# Substitutions in a nanobody against ribosomal silencing factor RsfS

The target is ribosomal silencing factor RsfS from a Deltaproteobacteria bacterium.

Target sequence: MRSKMADKSGAARGGAVKGRLTARKKALLAVAAGKADKAGEPVAFKVGELVDYTEYFVVMHGESTVQVQAMVEDLLKIIARAGGRVLGVEGRTENRWVVIDWGDVIIHIFLRELREFYELEKLWADAPRLKIPHSG

Starting nanobody, numbered sequentially along the chain: DVQLVESGGGLVQPGGSLRLSCAASGDISSIFGMGWYRQAPGKQRELVATIYGLGIINYADSVKGRFTISRDNAKNTVYLQMNSLRPEDTAVYYCNAIDLRRPGRMTDYWGQGTLVTVSS

A model of the two together, with the target as the first chain:
């Protein structure tokens, strides 16, 4: 019952040059970008103790496919500016459930109704959540 | 529009220090990040340091440990403290602001630049 991403990407990419940011900072940057685009309920799960192919899952949603598209576009530009290179992006054609693989951080951007329908966060209910600083 | 005004450049000897300032004014409510880029003669403009939302800071590898970026939110001003300066740090330093006013339409604003010369 391994995820599609765990099977194909993790081992081959484990030796890649790390970016300038730690995994924790990458997760927080993704959350910050989502908040700037009014993402719903951004959360980050620390999963490095539970799986061996990534350190954090970030989950958030948009209220429409247009908002999801904007969130994805802005996040990818922000990642590039930070010197990062995504390993893959899935779901971008429809913008209903987009997965951005940043190696040690995997970001899920859902249309809200799909987030509520699938409830994938329940798989990680026992994982620690990253504490999100307040702006200011 | 957003206006960015840099200051603090000048001539300094190797090993010296300078502090750059960038004050932002205008319609700044949707600024997501501010930072510094530099351009040496004959080279492309490159990242130096950026401070993003939630206080996330990113440095270029070439300046990590020598330069410190900080922000005074009350003054909408970003500072770059540059220590242990080397001749290869010689460049025009540009302030940048990243505006996310319209989701999906990220906009850059740039200052006019301030010259830093590191020479003996």
């Amino acid at each position: 019952m391994r995820s599609k991403m765990a099977d194909k990407s993790g081992a081959a990419r484990g030796g890649a040059v790390k970016g300038r940011l730690t995994a924790r900072k990458k997760a927080l940057l993704a959350v910050a970008a989502g908040k700037a685009d009014k993402a719903g309920e951004p959360v980050a799960f620390k999963v490095g103790e539970l799986v061996d192919y990534t350190e954090y899952f970030v989950v958030m949603h948009g209220e429409s496919t247009v908002q999801v598209q904007a969130m994805v576009e802005d996040l990818l530009k922000i990642i590039a500016r930070a010197g990062g290179r995504v390993l893959g992006v899935e779901g971008r054609t429809e913008n209903r459930w987009v997965v951005i693989d940043w190696g040690d951080v995997i970001i899920h951007i859902f249309l809200r109704e799909l987030r509520e329908f699938y409830e994938l966060e329940k798989l990680w209910a026992d994982a620690p959540r990253l504490k999100i600083p307040h702006s200011g | 529009d957003v206006q960015l005004v840099e200051s603090g450049g000048g001539l300094v000897q190797p090993g010296g220090s300078l502090r750059l300032s960038c004050a932002a004014s205008g319609d700044i409510s949707s600024i997501f990040g501010m930072g510094w880029y530099r351009q040496a003669p004959g080279k492309q403009r490159e990242l130096v340091a950026t401070i993003y939302g939630l206080g996330i800071i990113n440095y270029a590898d070439s300046v990590k440990g020598r330069f410190t970026i900080s922000r005074d939110n009350a003054k909408n001003t970003v500072y770059l403290q540059m220590n242990s300066l080397r001749p290869e740090d010689t460049a025009v330093y540009y302030c940048n602001a990243i505006d996310l006013r319209r989701p999906g339409r990220m906009t850059d604003y740039w200052g006019q630049g301030t010259l830093v010369t590191v020479s003996s």

All structures and binding effects here are computational predictions, with no experimental measurement behind them.

## Round 1: L100M

Binder L100, in CDR3, rests against target D74. In this binder, L100M is predicted to boost binding, and the variant becomes the incumbent. M100 keeps D74 and also reaches target A36 and I78, while binder D61 gains a hydrogen bond to the backbone of target G19. The longer, flexible side chain probably fills the space between the target's helices more completely.

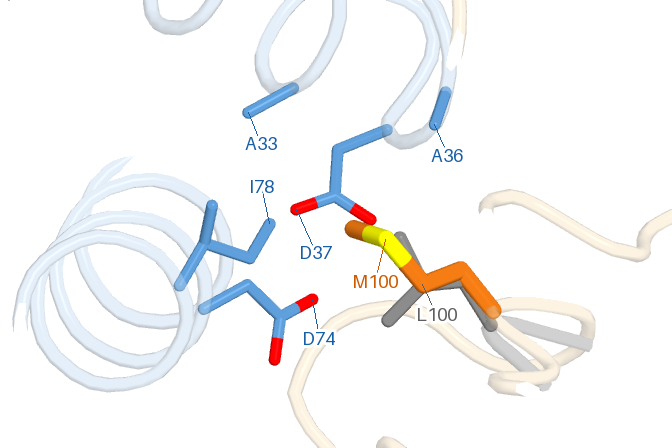
L100M beside target A36, D74 and I78, with the old side chain gray, the new one orange and target residues blue. Only one of the repeated predictions is pictured each time, with dashes for its possible hydrogen bonds; the description keeps to bonds found in a majority of the models.

## Round 2: R105I and M106G

In CDR3, R105 grazes target D74, and M106 lies against target K77 and I78. The predicted affinity of the R105I/M106G variant comes out far behind the incumbent's, so it is dropped. No reliable complex emerges. Glycine removes a hydrophobic side chain and may loosen the loop, but the lost arginine could also matter.

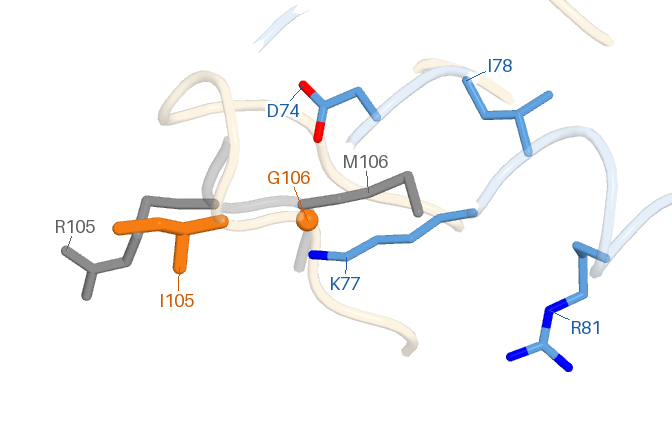
R105I and M106G with target D74, K77, I78 and R81.

## Round 3: G53Y and G104W

G53, in CDR2, skims target A32, while the backbone of CDR3's G104 hydrogen-bonds to target D74. With G53Y and G104W, computed affinity worsens sharply, and the incumbent stays. The variant cannot be placed with confidence. Either aromatic ring may crowd the interface or disturb a loop shape that glycine allows.

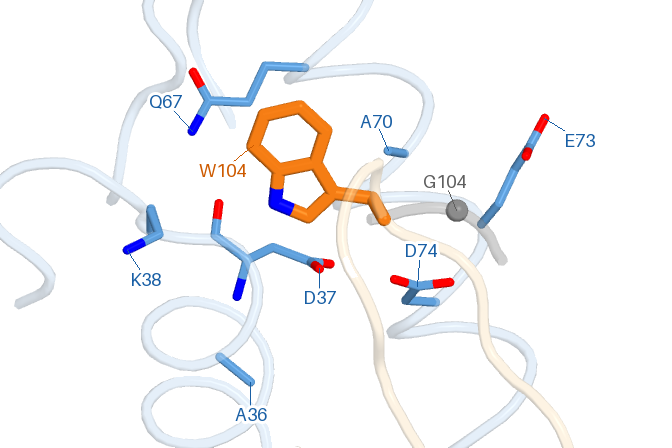
G104W with nearby target residues, including D37, A70 and D74.

## Round 4: Y59Q and I98V

Y59, in CDR2, brushes target G19, and I98, in CDR3, packs against target R81. For the Y59Q/I98V variant, predicted binding persists essentially unchanged, and neither substitution is kept. Q59 makes no lasting target contact, and V98 still meets R81. The tyrosine seems dispensable, and valine apparently suffices at 98.

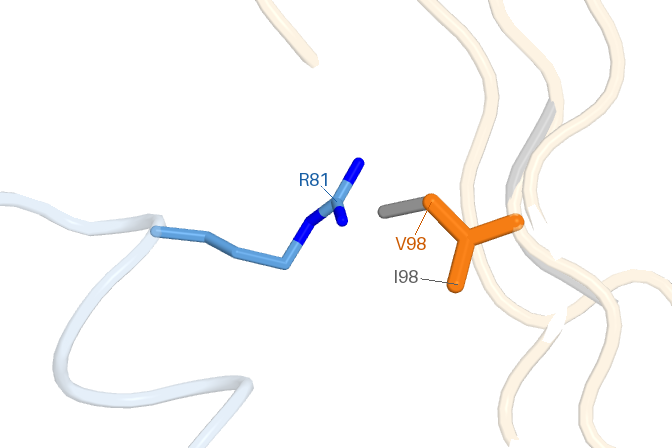
I98V beside target R81.

## Round 5: I57T and D108F

I57, in CDR2, lightly contacts target L21, and D108, in CDR3, forms a salt bridge with target R81. Together, I57T and D108F greatly reduce predicted binding and are set aside. No dependable binding mode appears. Phenylalanine cannot pair with arginine's charge as aspartate does, a plausible cause that this pair does not isolate.

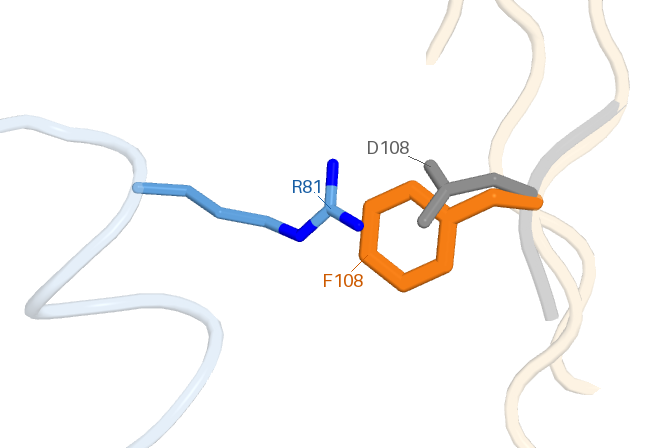
D108F near target R81, with the variant laid onto the earlier design's pose.

## Round 6: F32Y and N58L

F32, in CDR1, sits on target L29, A32, A33, A36 and I78. N58, in CDR2, hydrogen-bonds to the backbone of target A82. The F32Y/N58L variant comes out behind in predicted affinity, leaving the incumbent in place.

Y32 loses L29 and A36. L58 rests on target L21 and A82 without the hydrogen bond, and the bond from binder D61 to target G19 also disappears. A hydroxyl may fit the nonpolar patch poorly, though either substitution could be responsible.

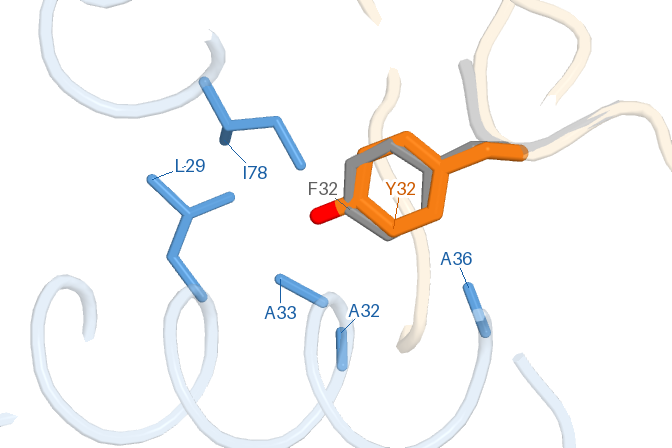
F32Y among target L29, A32, A33, A36 and I78.

## Round 7: F32L and L54M

F32 covers that same nonpolar patch, and CDR2's L54 lies against target A32 and I132. Modelled affinity worsens severely with F32L and L54M, and both are discarded. The complex is too uncertain to read contacts from. Leucine may be too small to replace the ring, but an effect of M54 cannot be excluded.

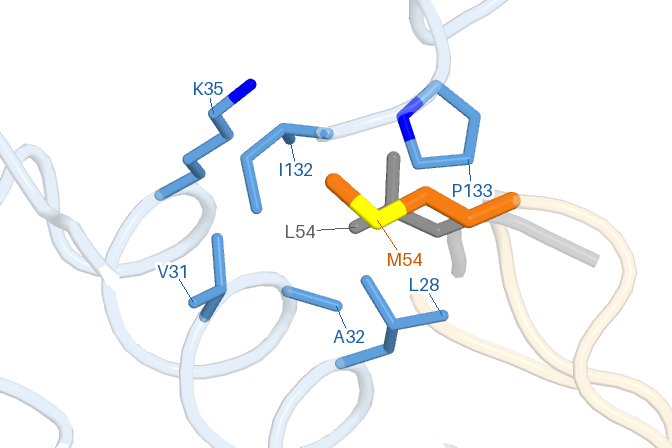
L54M with target residues including L28, A32, I132 and P133.

## Round 8: I57T and N58D

I57 has only its marginal contact with target L21, and N58 bonds to the backbone of target A82. For the I57T/N58D variant, predicted binding improves, making it the new incumbent.

T57 hydrogen-bonds to target K25, including through the backbone. D58 nestles against target R20 and L21 and forms a salt bridge with R20. Binder K64 gains a hydrogen bond to the R20 backbone as D61 loses its bond to target G19. Polar and acidic groups plausibly suit this basic stretch. The result also points toward D108F as the liability in round 5.

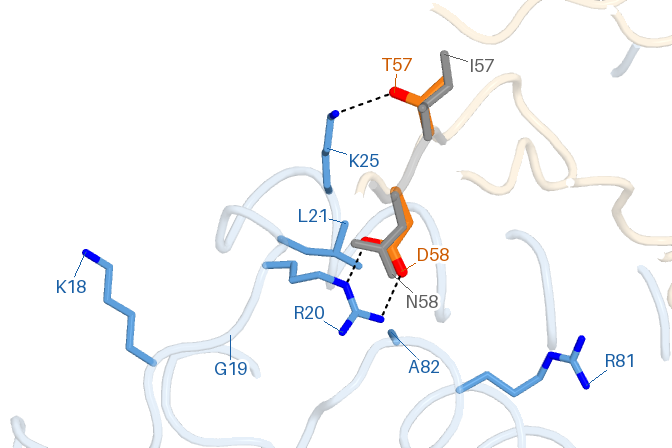
I57T and N58D with target residues including R20, L21, K25 and A82.

## Round 9: D58Y and I98D

D58 pairs with target R20 and touches L21, while I98 leans on target R81. In this binder, D58Y with I98D is expected to reduce binding drastically, and the pair is rejected. No credible pose is found. Tyrosine forfeits the salt bridge, and aspartate puts charge at a nonpolar packing position, so either could be costly.

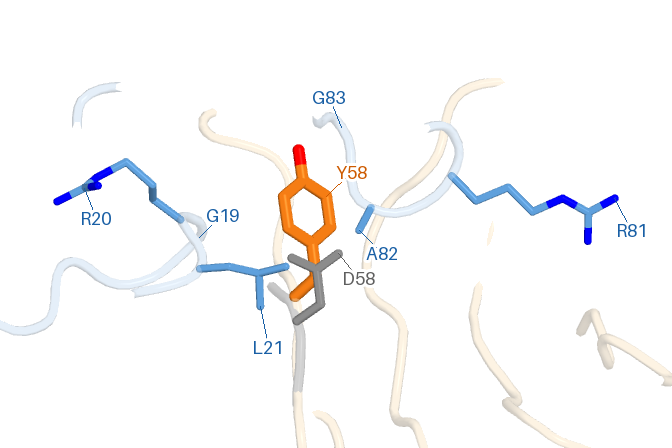
D58Y near target R20, L21 and A82.

## Round 10: G53N and G55D

In CDR2, G53 only skims target A32, and G55 has no consistent target contact. The computed affinity of the G53N/G55D variant comes out ahead, and it takes over as incumbent. N53 still just brushes A32, and D55 remains off the target, while binder L54 shifts from target I132 to P133. These contacts do not explain the gain, although a change in loop shape might.

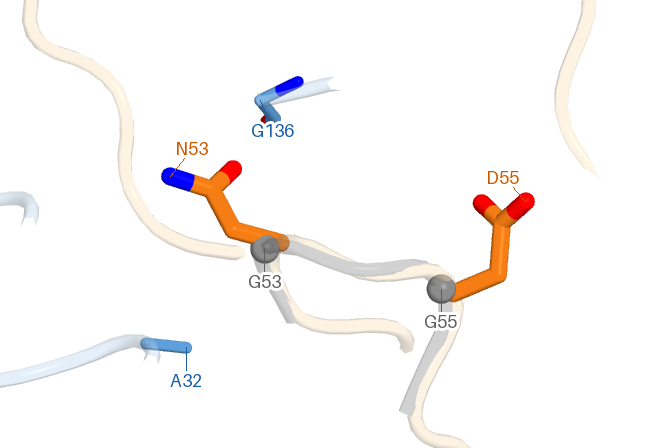
G53N and G55D with target A32 and G136.

## Round 11: G104K

G104 hydrogen-bonds through its backbone to target D74. With G104K, predicted affinity worsens, so glycine stays. K104 holds no stable target contact, and a new salt bridge from binder R102 to target D37 does not compensate. Glycine probably permits the backbone geometry needed to reach D74, which also fits the tryptophan result in round 3.

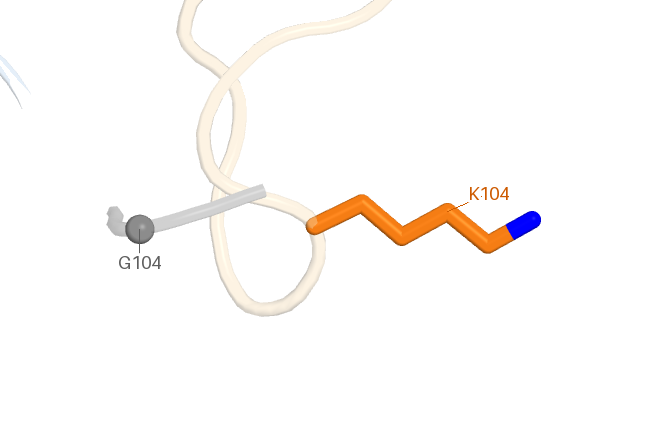
G104K, with the old binder laid onto the new pose and no target residue close enough to draw.

## Round 12: M106I

M106 packs against target D74, K77 and I78. For the M106I variant, modelled binding is about the same, and the incumbent is retained. I106 meets the same residues, and binder R105 adds a backbone hydrogen bond to D74. A hydrophobic side chain of similar size appears to serve equally well.

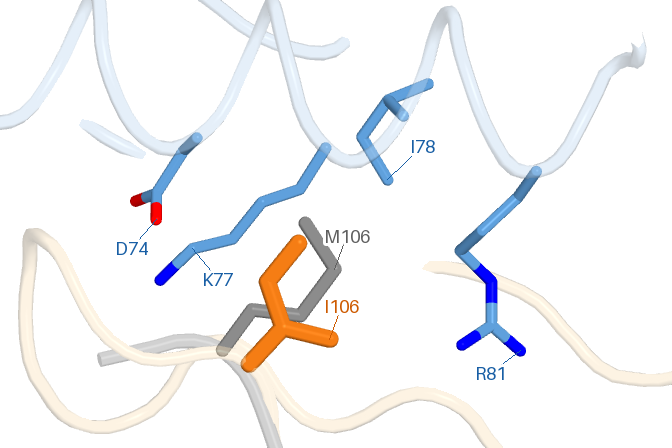
M106I against target D74, K77, I78 and R81.

## Round 13: I56R and R105N

I56, in CDR2, lies on target K25, L28 and L29, while R105 grazes target D74. Combined, I56R and R105N reduce predicted binding markedly and are not kept. The model settles on no trustworthy pose. Arginine would bring positive charge against leucines and a lysine, making I56R the likelier cause, though it is not tested alone.

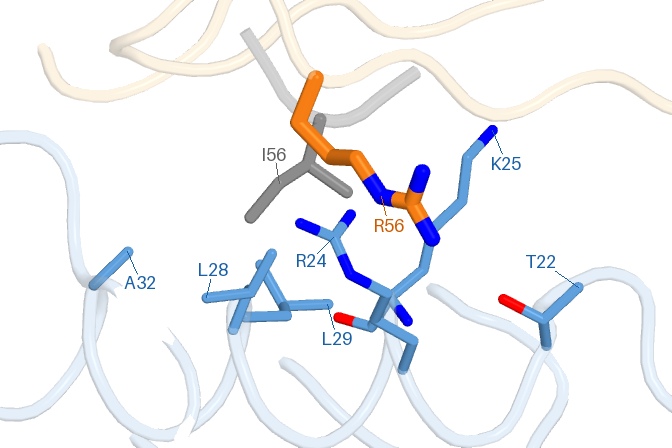
I56R near target K25, L28 and L29, with the variant laid onto the earlier design's pose.

## Round 14: Y59R and M106L

Y59 now brushes target R20, and M106 contacts target D74, K77 and I78. The Y59R/M106L variant comes out about even in predicted affinity and does not displace the incumbent. R59 stays peripheral. L106 keeps K77 and I78 but not D74, and binder N96 loses a hydrogen bond to target R81. The preserved hydrophobic packing seems sufficient.

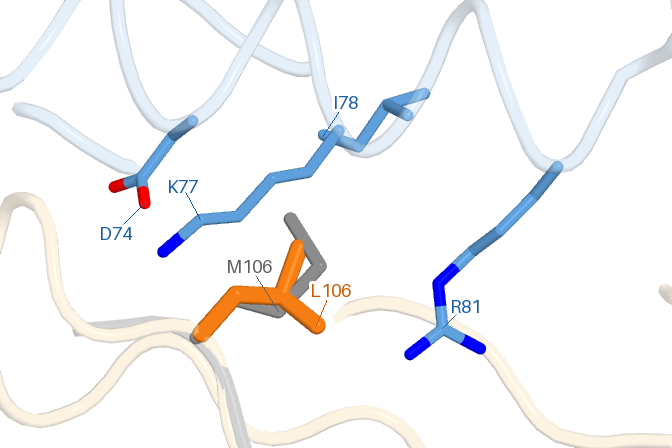
M106L with target D74, K77, I78 and R81.

## Round 15: T57M

T57 makes backbone and side-chain hydrogen bonds to target K25. With T57M, computed affinity is roughly maintained, and threonine stays. M57 loses those bonds and only skims target L21, and binder I56 no longer touches K25. The bonds therefore seem to add little, suggesting that N58D supplied most of the gain in round 8.

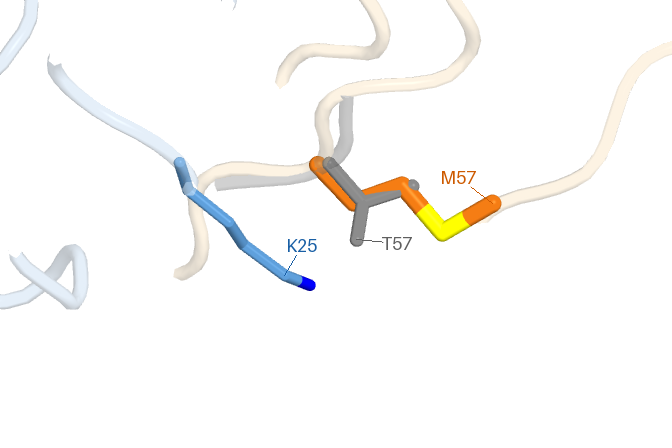
T57M beside target K25.

## Round 16: I56F and M106V

I56 rests on target K25, L28 and L29, and M106 on target D74, K77 and I78. For the I56F/M106V variant, predicted binding deteriorates steeply, and the incumbent stands.

Both positions keep their partners, and V106 adds target R81. Binder R105 gains a backbone hydrogen bond to D74, while T57 loses a hydrogen bond to K25. These changes do not account for so large a drop. The ring may be too bulky at 56, or valine too short at 106.

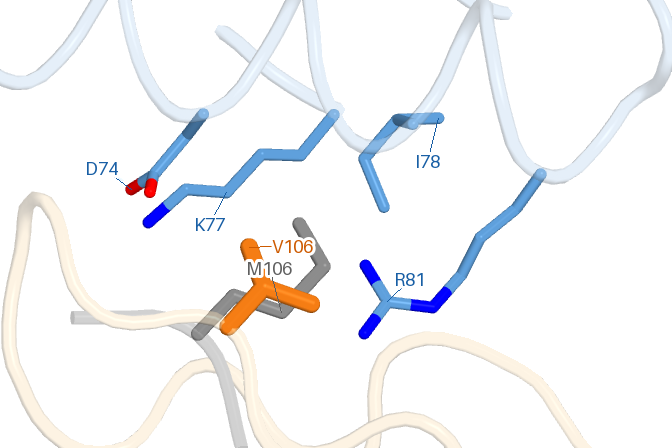
M106V with target D74, K77, I78 and R81.

## Round 17: D58N and R105S

D58 contacts target L21 and forms the R20 salt bridge, while R105 lightly touches target D74. In this binder, D58N with R105S reduces predicted binding, and neither is adopted. N58 keeps L21 and regains the backbone bond to target A82, but loses R20. S105 remains marginal. The missing charge is the probable cause, consistent with round 8, although R105S may contribute.

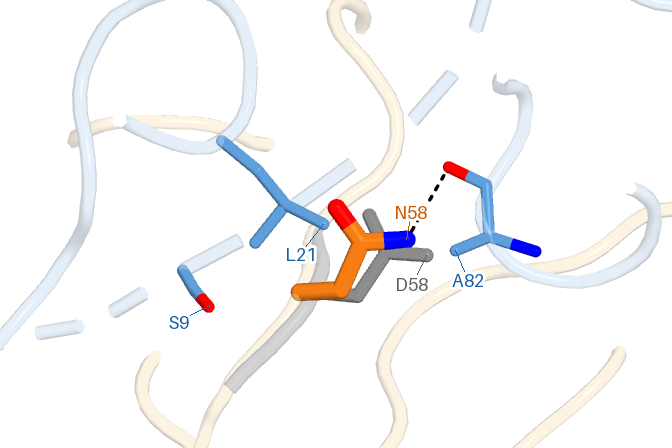
D58N with target S9, L21 and A82, the old binder laid onto the new pose.

## The final design

The best design is the round 10 incumbent, carrying G53N, G55D, I57T, N58D and L100M. It is predicted to bind far better than the starting nanobody, with a confidently modelled interface.

Final sequence: DVQLVESGGGLVQPGGSLRLSCAASGDISSIFGMGWYRQAPGKQRELVATIYNLDITDYADSVKGRFTISRDNAKNTVYLQMNSLRPEDTAVYYCNAIDMRRPGRMTDYWGQGTLVTVSS

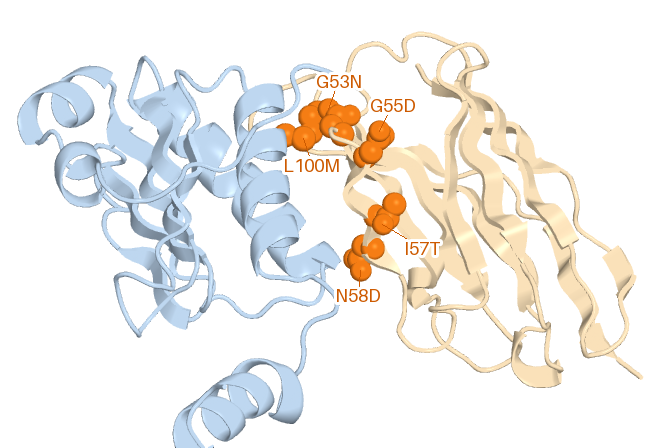
The final complex, with the target pale blue, the binder pale orange and side chains that differ from the start as orange spheres.

## What the predictions favor

The predictions favor nonpolar packing on the target's helices. Binder F32 covers target L29, A32, A33, A36 and I78, while binder Y52, L54 and I56 cover the adjoining surface around target L28, L29 and A32. Methionine is preferred to leucine at binder position 100. Position 106 accepts methionine, isoleucine or leucine, and 98 accepts isoleucine or valine.

Acidic residues suit the target's arginines. Binder D58 pairs with target R20, and binder D108 with target R81, which also hydrogen-bonds to binder Y37 and N96. Glycine is favored at 104 for its backbone bond to target D74. Positions 57 and 59 are tolerant, and N53 with D55 helps for reasons that remain unclear.

The predictions argue against a large side chain at 104. On the weaker evidence of paired substitutions, they also discourage replacing F32, removing the charge at 58 or 108, placing charge at 56 or 98, enlarging 56 and shrinking 106. Added contacts alone do not ensure better predicted binding.